Engineer: The target is a Uma2 family endonuclease from Streptomyces: MTVMAAHDPLHRGTHLLDTFLGLELPDGYRAELIEGEIHVSPPPDGDHEDLVYRVIAQVVANSATRMAFSGNKGLLLAEGDHVIPDITFVPHASRLFRGAPSWMEPDGVAMVVEVTSGRPDRDETVKRRLYSLSGIPLYLLADRGRSTLTLHSVPAGEDYKGRFTVAFGEPVPLPEPFAFDLDTAEFL

The starting design is a minibinder of 67 residues: MTPKQKEYKRQKQQIFNQLLRKFVEQYQQALEEEDDDEIIEERHEELKEILRSLVKQRTEKLKEAFQ

Folding the sequences together gives this model.
């Protein structure tokens, strides 16, 4: 009997969700479901990827807590949004990625990182709200259009209370559990 | 900087970024396969040495090509 599905408010969103989950995209393309809309992104350029790998390598080398990471992990955020951060860091000892579904609950994530494509992105404000609502403690934004890094911290409802912004080339102090300064001299 | 110096720097950076990606990918594999911090740390040190050696080797070849 499917009575619950027919009268459940979530059922009205099932068509969009099924469409989203069933999308067939060219290799390297990604889809996210954000505020009820499907957002499709082309493969990132090499400068984007070089930045991503430089952040990962520094966390690997310097983080006070050993981190597992992914550049392709789907997160199921508050309000049902399906987002893929450019990097997701979790404490390795938590084993949070092991056995996780394709769209993982954000509980236990230590930091997410977004690297912009070099153009202003209206979705950044939305993603910042969603990460805060989901309780993700740290959100690092590498804004290639402005050549800035912003670390958001202390999630409080729909926005973070902490904000630290520097230009590329200046270090970003990462708090616990990372406890080191991210070197951004090579982000130019 | 001369055009030749700019191109050398660009290619050197490209070499480093390619090798860094391989380093990160192999380290990630170790994290996925291992729970023991000592084994993970040993692999990390091994990968750092490999990265250092390959960067040196490729950079030396690049310098020769630009002389």
């Amino acid at each position: 009997m499917t009575v619950m599905a027919a009268h459940d408010p979530l059922h009205r969103g099932t068509h969009l969700l099924d469409t989203f989950l069933g999308l067939e995209l060219p290799d390297g393309y990604r889809a996210e479901l954000i505020e009820g809309e499907i957002h499709v992104s082309p493969p990132p350029d090499g400068d984007h990827e070089d930045l991503v790998y430089r952040v990962i390598a520094q966390v690997v080398a310097n983080s006070a807590t050993r981190m597992a990471f992914s550049g392709n992990k789907g997160l199921l955020l508050a309000e049902g949004d399906h987002v893929i951060p450019d990097i997701t860091f979790v404490p390795h000892a938590s084993r949070l990625f092991r056995g996780a579904p394709s769209w993982m609950e954000p509980d236990g994530v230590a930091m997410v990182v977004e690297v912009t494509s070099g153009r202003p992105d209206r979705d950044e404000t939305v993603k910042r709200r969603l990460y805060s609502l989901s309780g993700i403690p740290l959100y690092l934004l590498a804004d290639r259009g402005r050549s800035t890094l912003t670390l958001h911290s202390v999630p409080a409802g729909e926005d973070y209370k902490g904000r630290f912004t520097v230009a590329f080339g200046e270090p970003v102090p990462l708090p616990e559990p990372f406890a080191f300064d991210l070197d951004t001299a090579e982000f130019l | 900087m001369t055009p030749k110096q700019k191109e050398y720097k660009r290619q050197k950076q490209q070499i480093f970024n390619q090798l860094l990606r391989k380093f990160v990918e192999q380290y990630q594999q170790a994290l996925e396969e291992e729970d023991d911090d000592e084994i993970i740390e040993e692999r990390h040190e091994e990968l750092k040495e490999i990265l250092r050696s390959l960067v040196k080797q490729r950079t030396e070849k690049l310098k020769e090509a630009f002389q």

Where do they meet?

Analyst: The binder's helix 1 lies along a helical stretch of the target that includes D50, Y53, R54, A57 and V60, and reaches F69 on a strand. The binder's loop and helix 2 meet the target's R66, H92, R95 and R98. All structures and binding outcomes here are computational estimates, and none has been measured.

Engineer: With the start as the parent sequence, what does D37E do?

Analyst: Computed binding is essentially unchanged, so the parent sequence stays. Early in helix 2, the longer glutamate keeps aspartate's salt bridge to target R66 and adds a hydrogen bond to target H92, with no evident benefit.

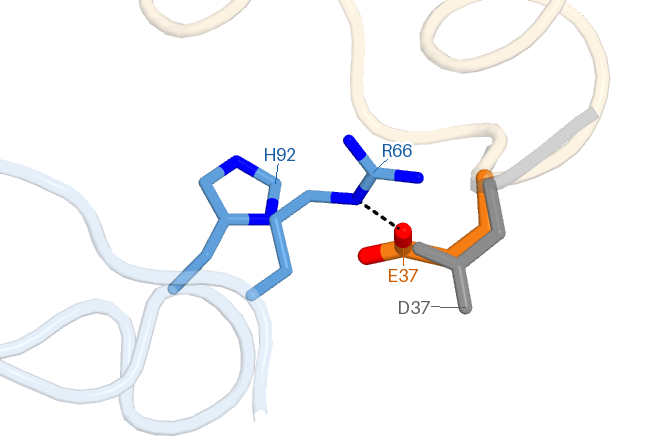
D37E is shown with the old side chain gray, the new one orange, and target R66 and H92 blue. Each close-up shows one of several predicted models, with close polar atoms joined by dashes; the text follows the consensus of the predictions, so the two can differ.

Engineer: What about N17F with E41I?

Analyst: That pair ranks far lower, with no reliable pose. In the parent sequence, N17 on helix 1 hydrogen-bonds to target D50 and R54, while E41 on helix 2 pairs with target R66. Hydrophobic side chains can do neither job, but either substitution could be responsible.

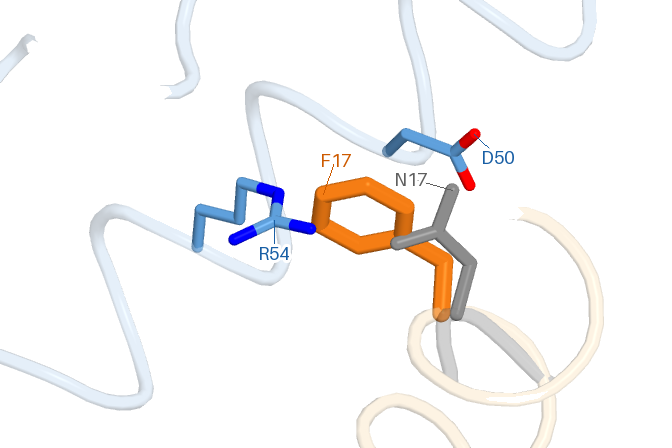
N17F is overlaid on the parent pose beside target D50 and R54.

Engineer: How does L20A fare?

Analyst: Computed binding goes down sharply. The helix 1 leucine rests against target Y53, R54 and A57, and the variant cannot be placed with confidence. In this sequence, alanine may leave too little hydrophobic contact.

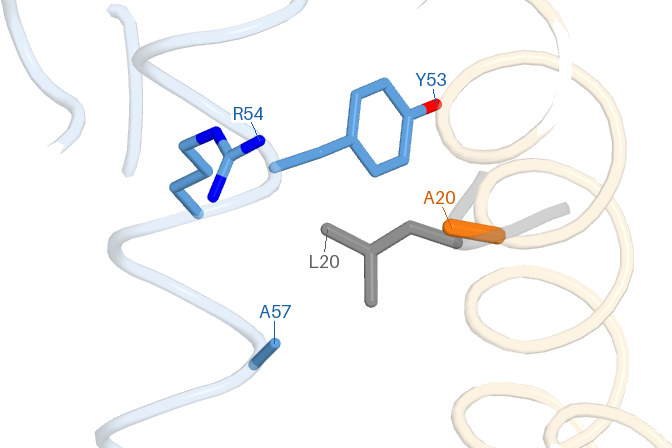
L20A is superimposed on the parent pose with target Y53, R54 and A57.

Engineer: And H44F, in helix 2?

Analyst: It is expected to reduce affinity greatly. Histidine lies against target V60, whereas phenylalanine yields no dependable pose. The smaller, polar ring may matter, although that contact alone does not explain the drop.

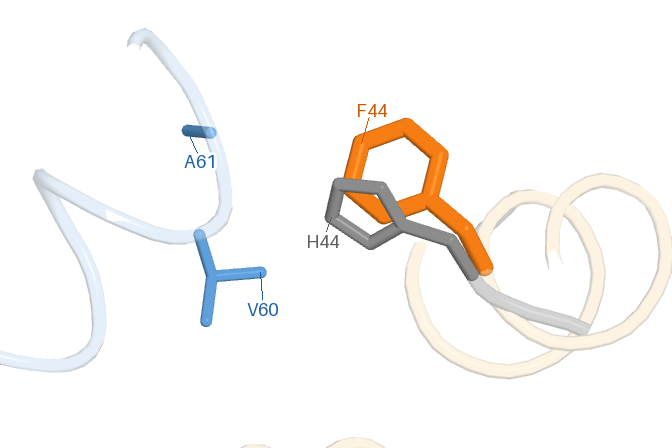
H44F is laid onto the parent pose near target V60 and A61.

Engineer: Suppose N17A accompanies D37E.

Analyst: The variant is predicted to bind much more weakly. Alanine loses the hydrogen bonds to target D50 and R54 and only grazes D50, while binder L31 loses target F69. Binder E37 keeps its salt bridge. Since D37E alone is neutral, N17A is the likelier cause.

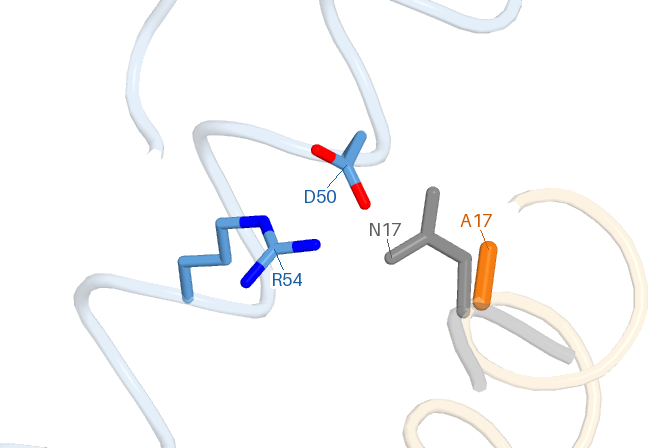
N17A appears with target D50 and R54.

Engineer: What happens with E34D, in the loop?

Analyst: It ranks far lower, and its placement is uncertain. Binder E34 has a backbone hydrogen bond to target H92, which aspartate could also make, so the contacts leave this unexplained.

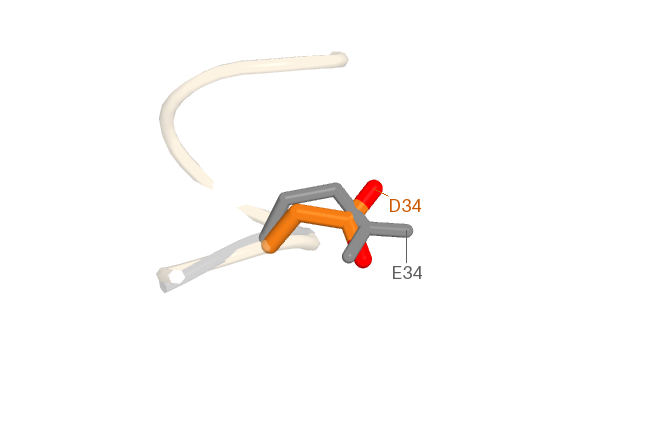
E34D is overlaid on the parent pose, with no target residue near enough to draw.

Engineer: And V24L together with D35A?

Analyst: Computed binding goes down steeply, leaving no trustworthy pose. Binder V24 on helix 1 nestles among target Y53, I56 and F69, and D35 in the binder's loop forms salt bridges with target R95 and R98. Crowding by leucine, loss of the charge, or both could account for it.

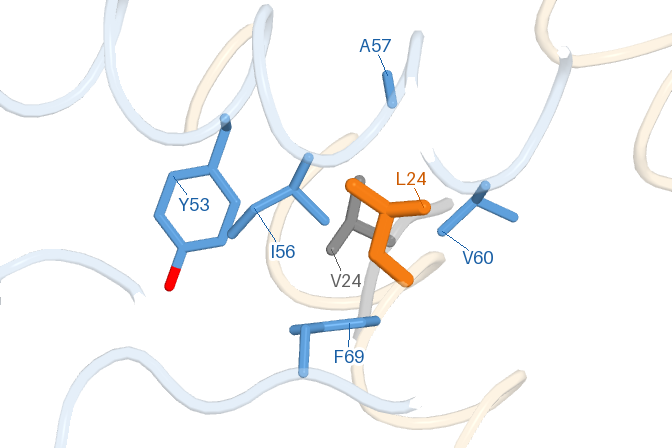
V24L is shown among target Y53, I56, A57, V60 and F69.

Engineer: What does L31Y do near the end of helix 1?

Analyst: Much weaker binding is predicted. Leucine fits against target R66, F69 and H92, with backbone hydrogen bonds to H92 and R95. Tyrosine may be too bulky there, though the variant has no convincing pose to confirm that.

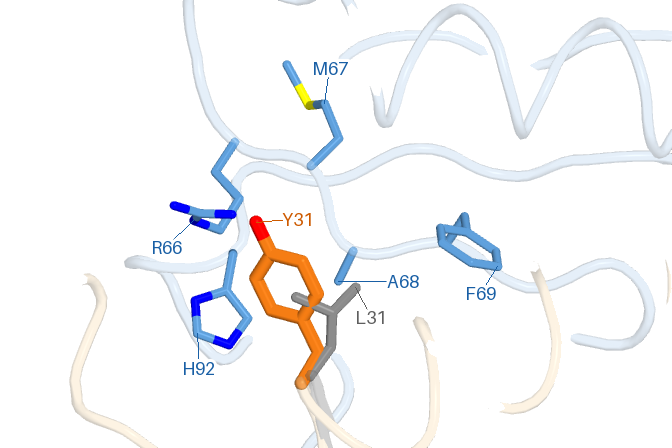
L31Y is set on the parent pose amid target R66, M67, A68, F69 and H92.

Engineer: How about R21F with I40K?

Analyst: This trial ranks far lower, without a reliable placement. Phenylalanine on helix 1 cannot keep arginine's salt bridge to target D50, and lysine on helix 2 puts a positive charge where isoleucine touches target R66. Either could hurt. The start remains the parent sequence.

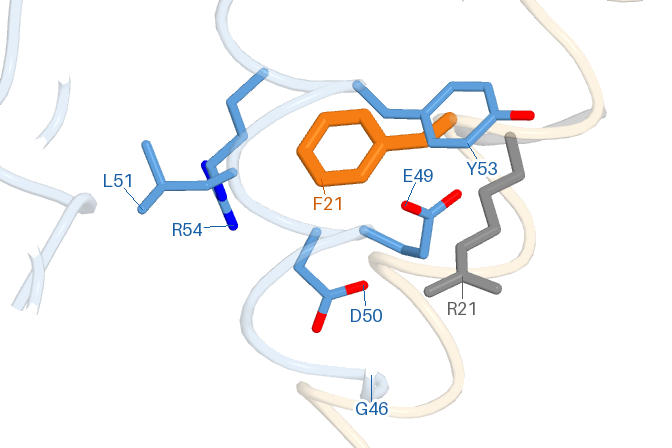
R21F is overlaid on the parent pose near target residues including D50, Y53 and R54.

Engineer: What comes of F16L with A30L?

Analyst: Computed binding goes up substantially, and this becomes the parent sequence. Both sit in helix 1. Position 16 trades packing against target R54 for E186, while position 30 has no persistent target contact before or after. Binder F23 gains target A57 and A61, binder Y27 moves its hydrogen bond from target R66 to the M67 backbone, and binder L31 leaves target R66 and F69. The helix may settle differently, but neither substitution can be credited alone.

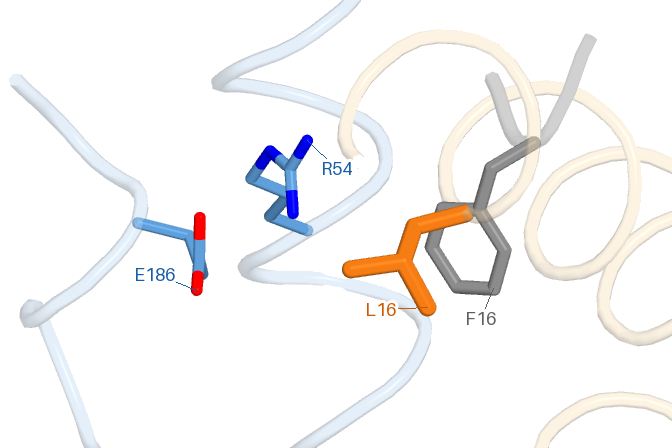
F16L is shown with target R54 and E186.

Engineer: From that parent sequence, what does L31H do?

Analyst: It is expected to reduce affinity severely, and the complex is not confidently modelled. Leucine now contacts target A68 and H92, and a polar ring probably replaces that packing poorly.

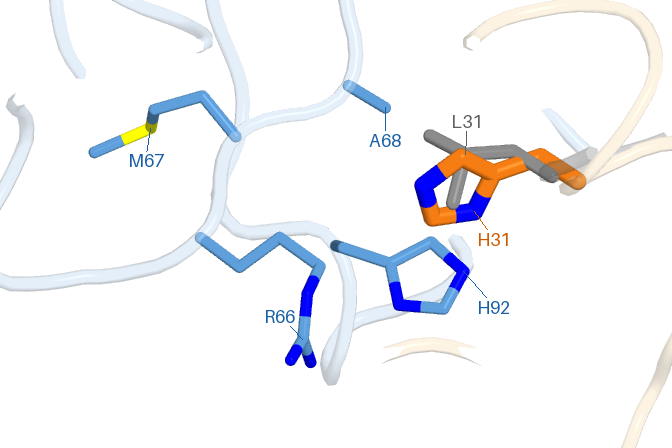
L31H is superimposed on the parent pose with target R66, M67, A68 and H92.

Engineer: And L31F?

Analyst: It also ranks far lower. Phenylalanine keeps target H92 but contacts R66 in place of A68. Hydrophobicity alone seems insufficient, which suggests that leucine's size and shape matter.

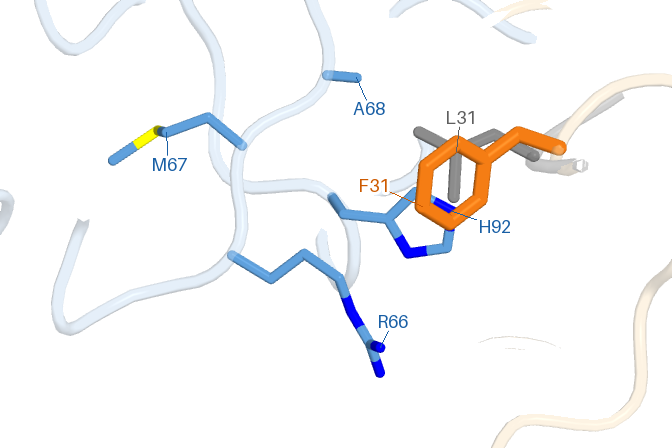
L31F appears beside target R66, M67, A68 and H92.

Engineer: How does H44Y compare?

Analyst: Computed binding goes down. Tyrosine still touches target V60 but loses the hydrogen bond that histidine now makes to its backbone. Binder L16 and F23 lose packing, despite gains at binder L31 and D35. As with phenylalanine, a larger ring may fit less well here.

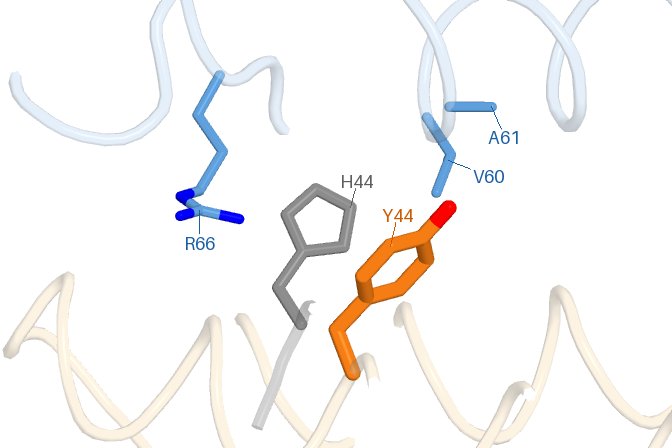
H44Y is shown with target V60, A61 and R66.

Engineer: What about L51Y, further along helix 2?

Analyst: It is predicted to bind more tightly and is carried forward. Leucine has no lasting target contact, while tyrosine just brushes target A57 and A61. Binder Y27 gains packing against target R66, and binder D35 a salt bridge to target R95. Binder L20 exchanges target A57 for Y53, and binder N17 loses packing against target D50. With so light a direct contact, the benefit may be partly indirect.

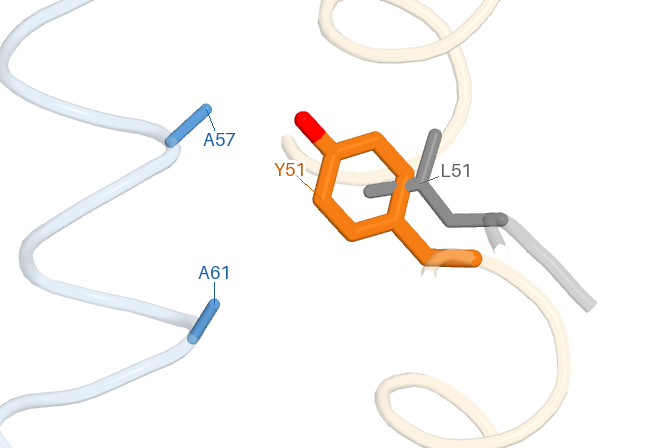
L51Y appears with target A57 and A61.

Engineer: And L31D?

Analyst: Computed binding goes far down, with no dependable pose. Aspartate puts a short, charged group where leucine meets target A68 and H92. The nearby target arginines apparently cannot compensate for the lost nonpolar fit.

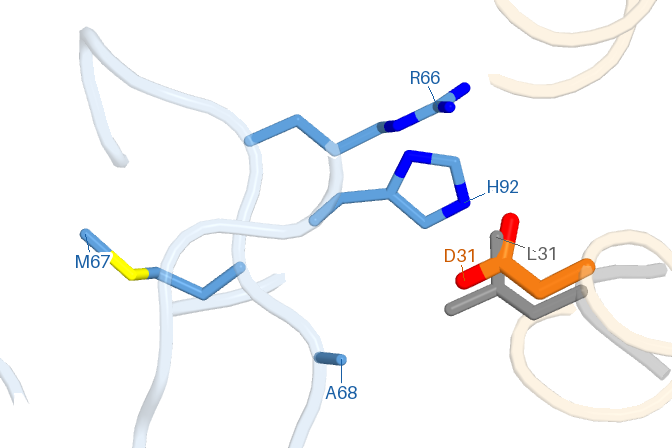
L31D is drawn with target R66, M67, A68 and H92.

Engineer: What do K9M and F23W do in helix 1?

Analyst: Together they rank much lower. Methionine loses lysine's faint contact with target L188, and tryptophan keeps target A57 and V60 but loses A61. Binder K12 and L16 also let go of target E186, although other contacts form, including a hydrogen bond from binder E25 to target Y53. The larger ring may shift the helix, but the two effects cannot be separated.

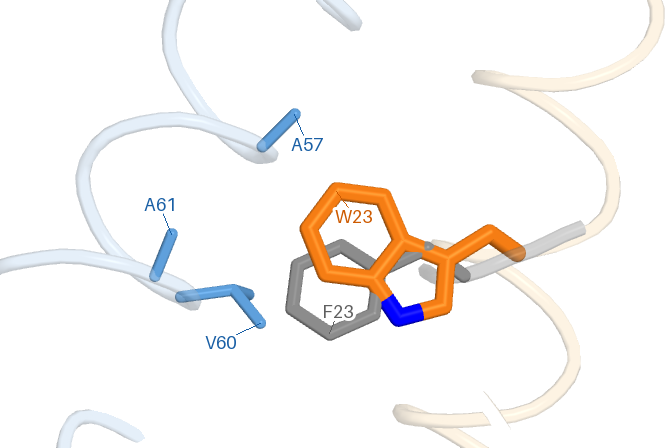
F23W is shown against target A57, V60 and A61.

Engineer: What does L20A do in the current parent sequence?

Analyst: Here it is expected to enhance affinity, and it is kept. Alanine retains target R54 and gives up Y53. Binder Q13 gains hydrogen bonds to target R54 and E186, while binder E41 loses packing against target R66 and binder R52 its hydrogen bond to target N62. The same substitution ranks far lower in the starting design. With F16L, A30L and L51Y present, a small residue may let helix 1 settle so that Q13 engages.

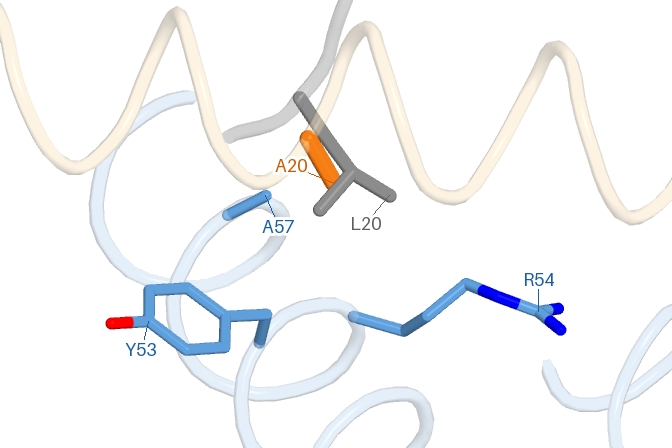
L20A is drawn with target Y53, R54 and A57.

Engineer: And I50E with Y51W, in helix 2?

Analyst: The pair ranks about level and is not adopted. Position 50 makes no stable target contact either way. Tryptophan adds target A57 to tyrosine's contact with A61, and binder K48 and R52 gain hydrogen bonds. Lost contacts at binder Y27, D35 and H44 may offset that.

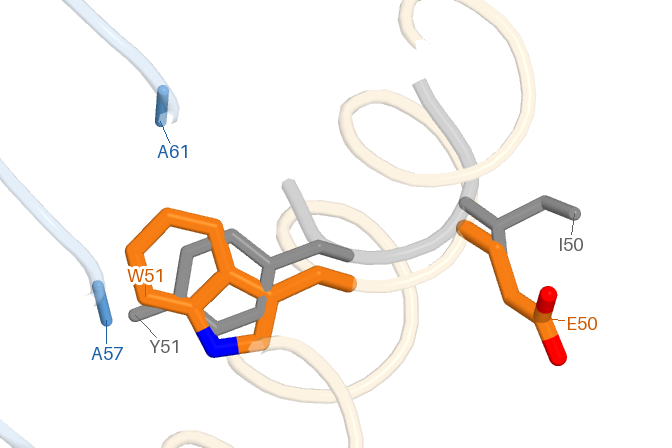
Y51W and I50E are shown with target A57 and A61.

Engineer: Which design ranks highest overall?

Analyst: The one carrying F16L, L20A, A30L and L51Y. It is predicted to bind far more tightly than the start, with a confidently modelled interface: MTPKQKEYKRQKQQILNQLARKFVEQYQQLLEEEDDDEIIEERHEELKEIYRSLVKQRTEKLKEAFQ

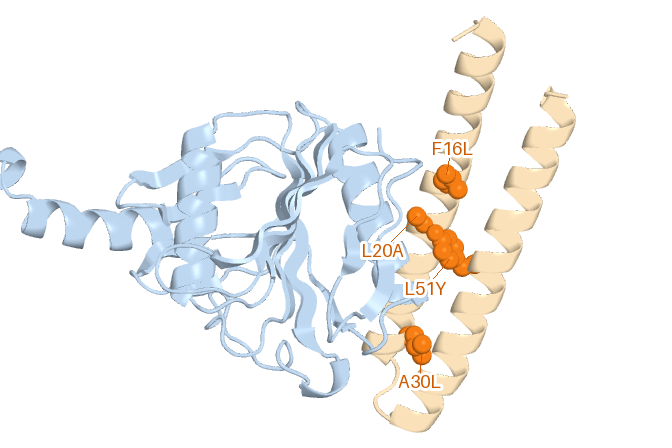
The final complex shows the target pale blue, the binder pale orange, and side chains differing from the start as orange spheres.

Engineer: So what does this target want from a binder?

Analyst: The predictions favor a hydrophobic middle, with binder F23, V24 and Y27 covering the target from Y53 to A61 and across to F69. They favor leucine at binder position 31 against target A68 and H92, histidine at 44 against target V60, and an aromatic residue at 51 near target A61.

Polar partners surround that middle. Binder K12, Q13, N17 and R21 offer positive charges and hydrogen bonds to the patch formed by target E186, R54 and D50. Acidic residues at binder positions 35, 37 and 41 answer target R95, R98 and R66.

The predictions argue against aromatic or charged replacements at 31, larger rings at 44, aspartate at 34 and, on evidence from paired substitutions only, nonpolar residues at 17. They favor leucines at 16 and 30 as a pair, and alanine at 20 only in the sequence that already has those and Y51.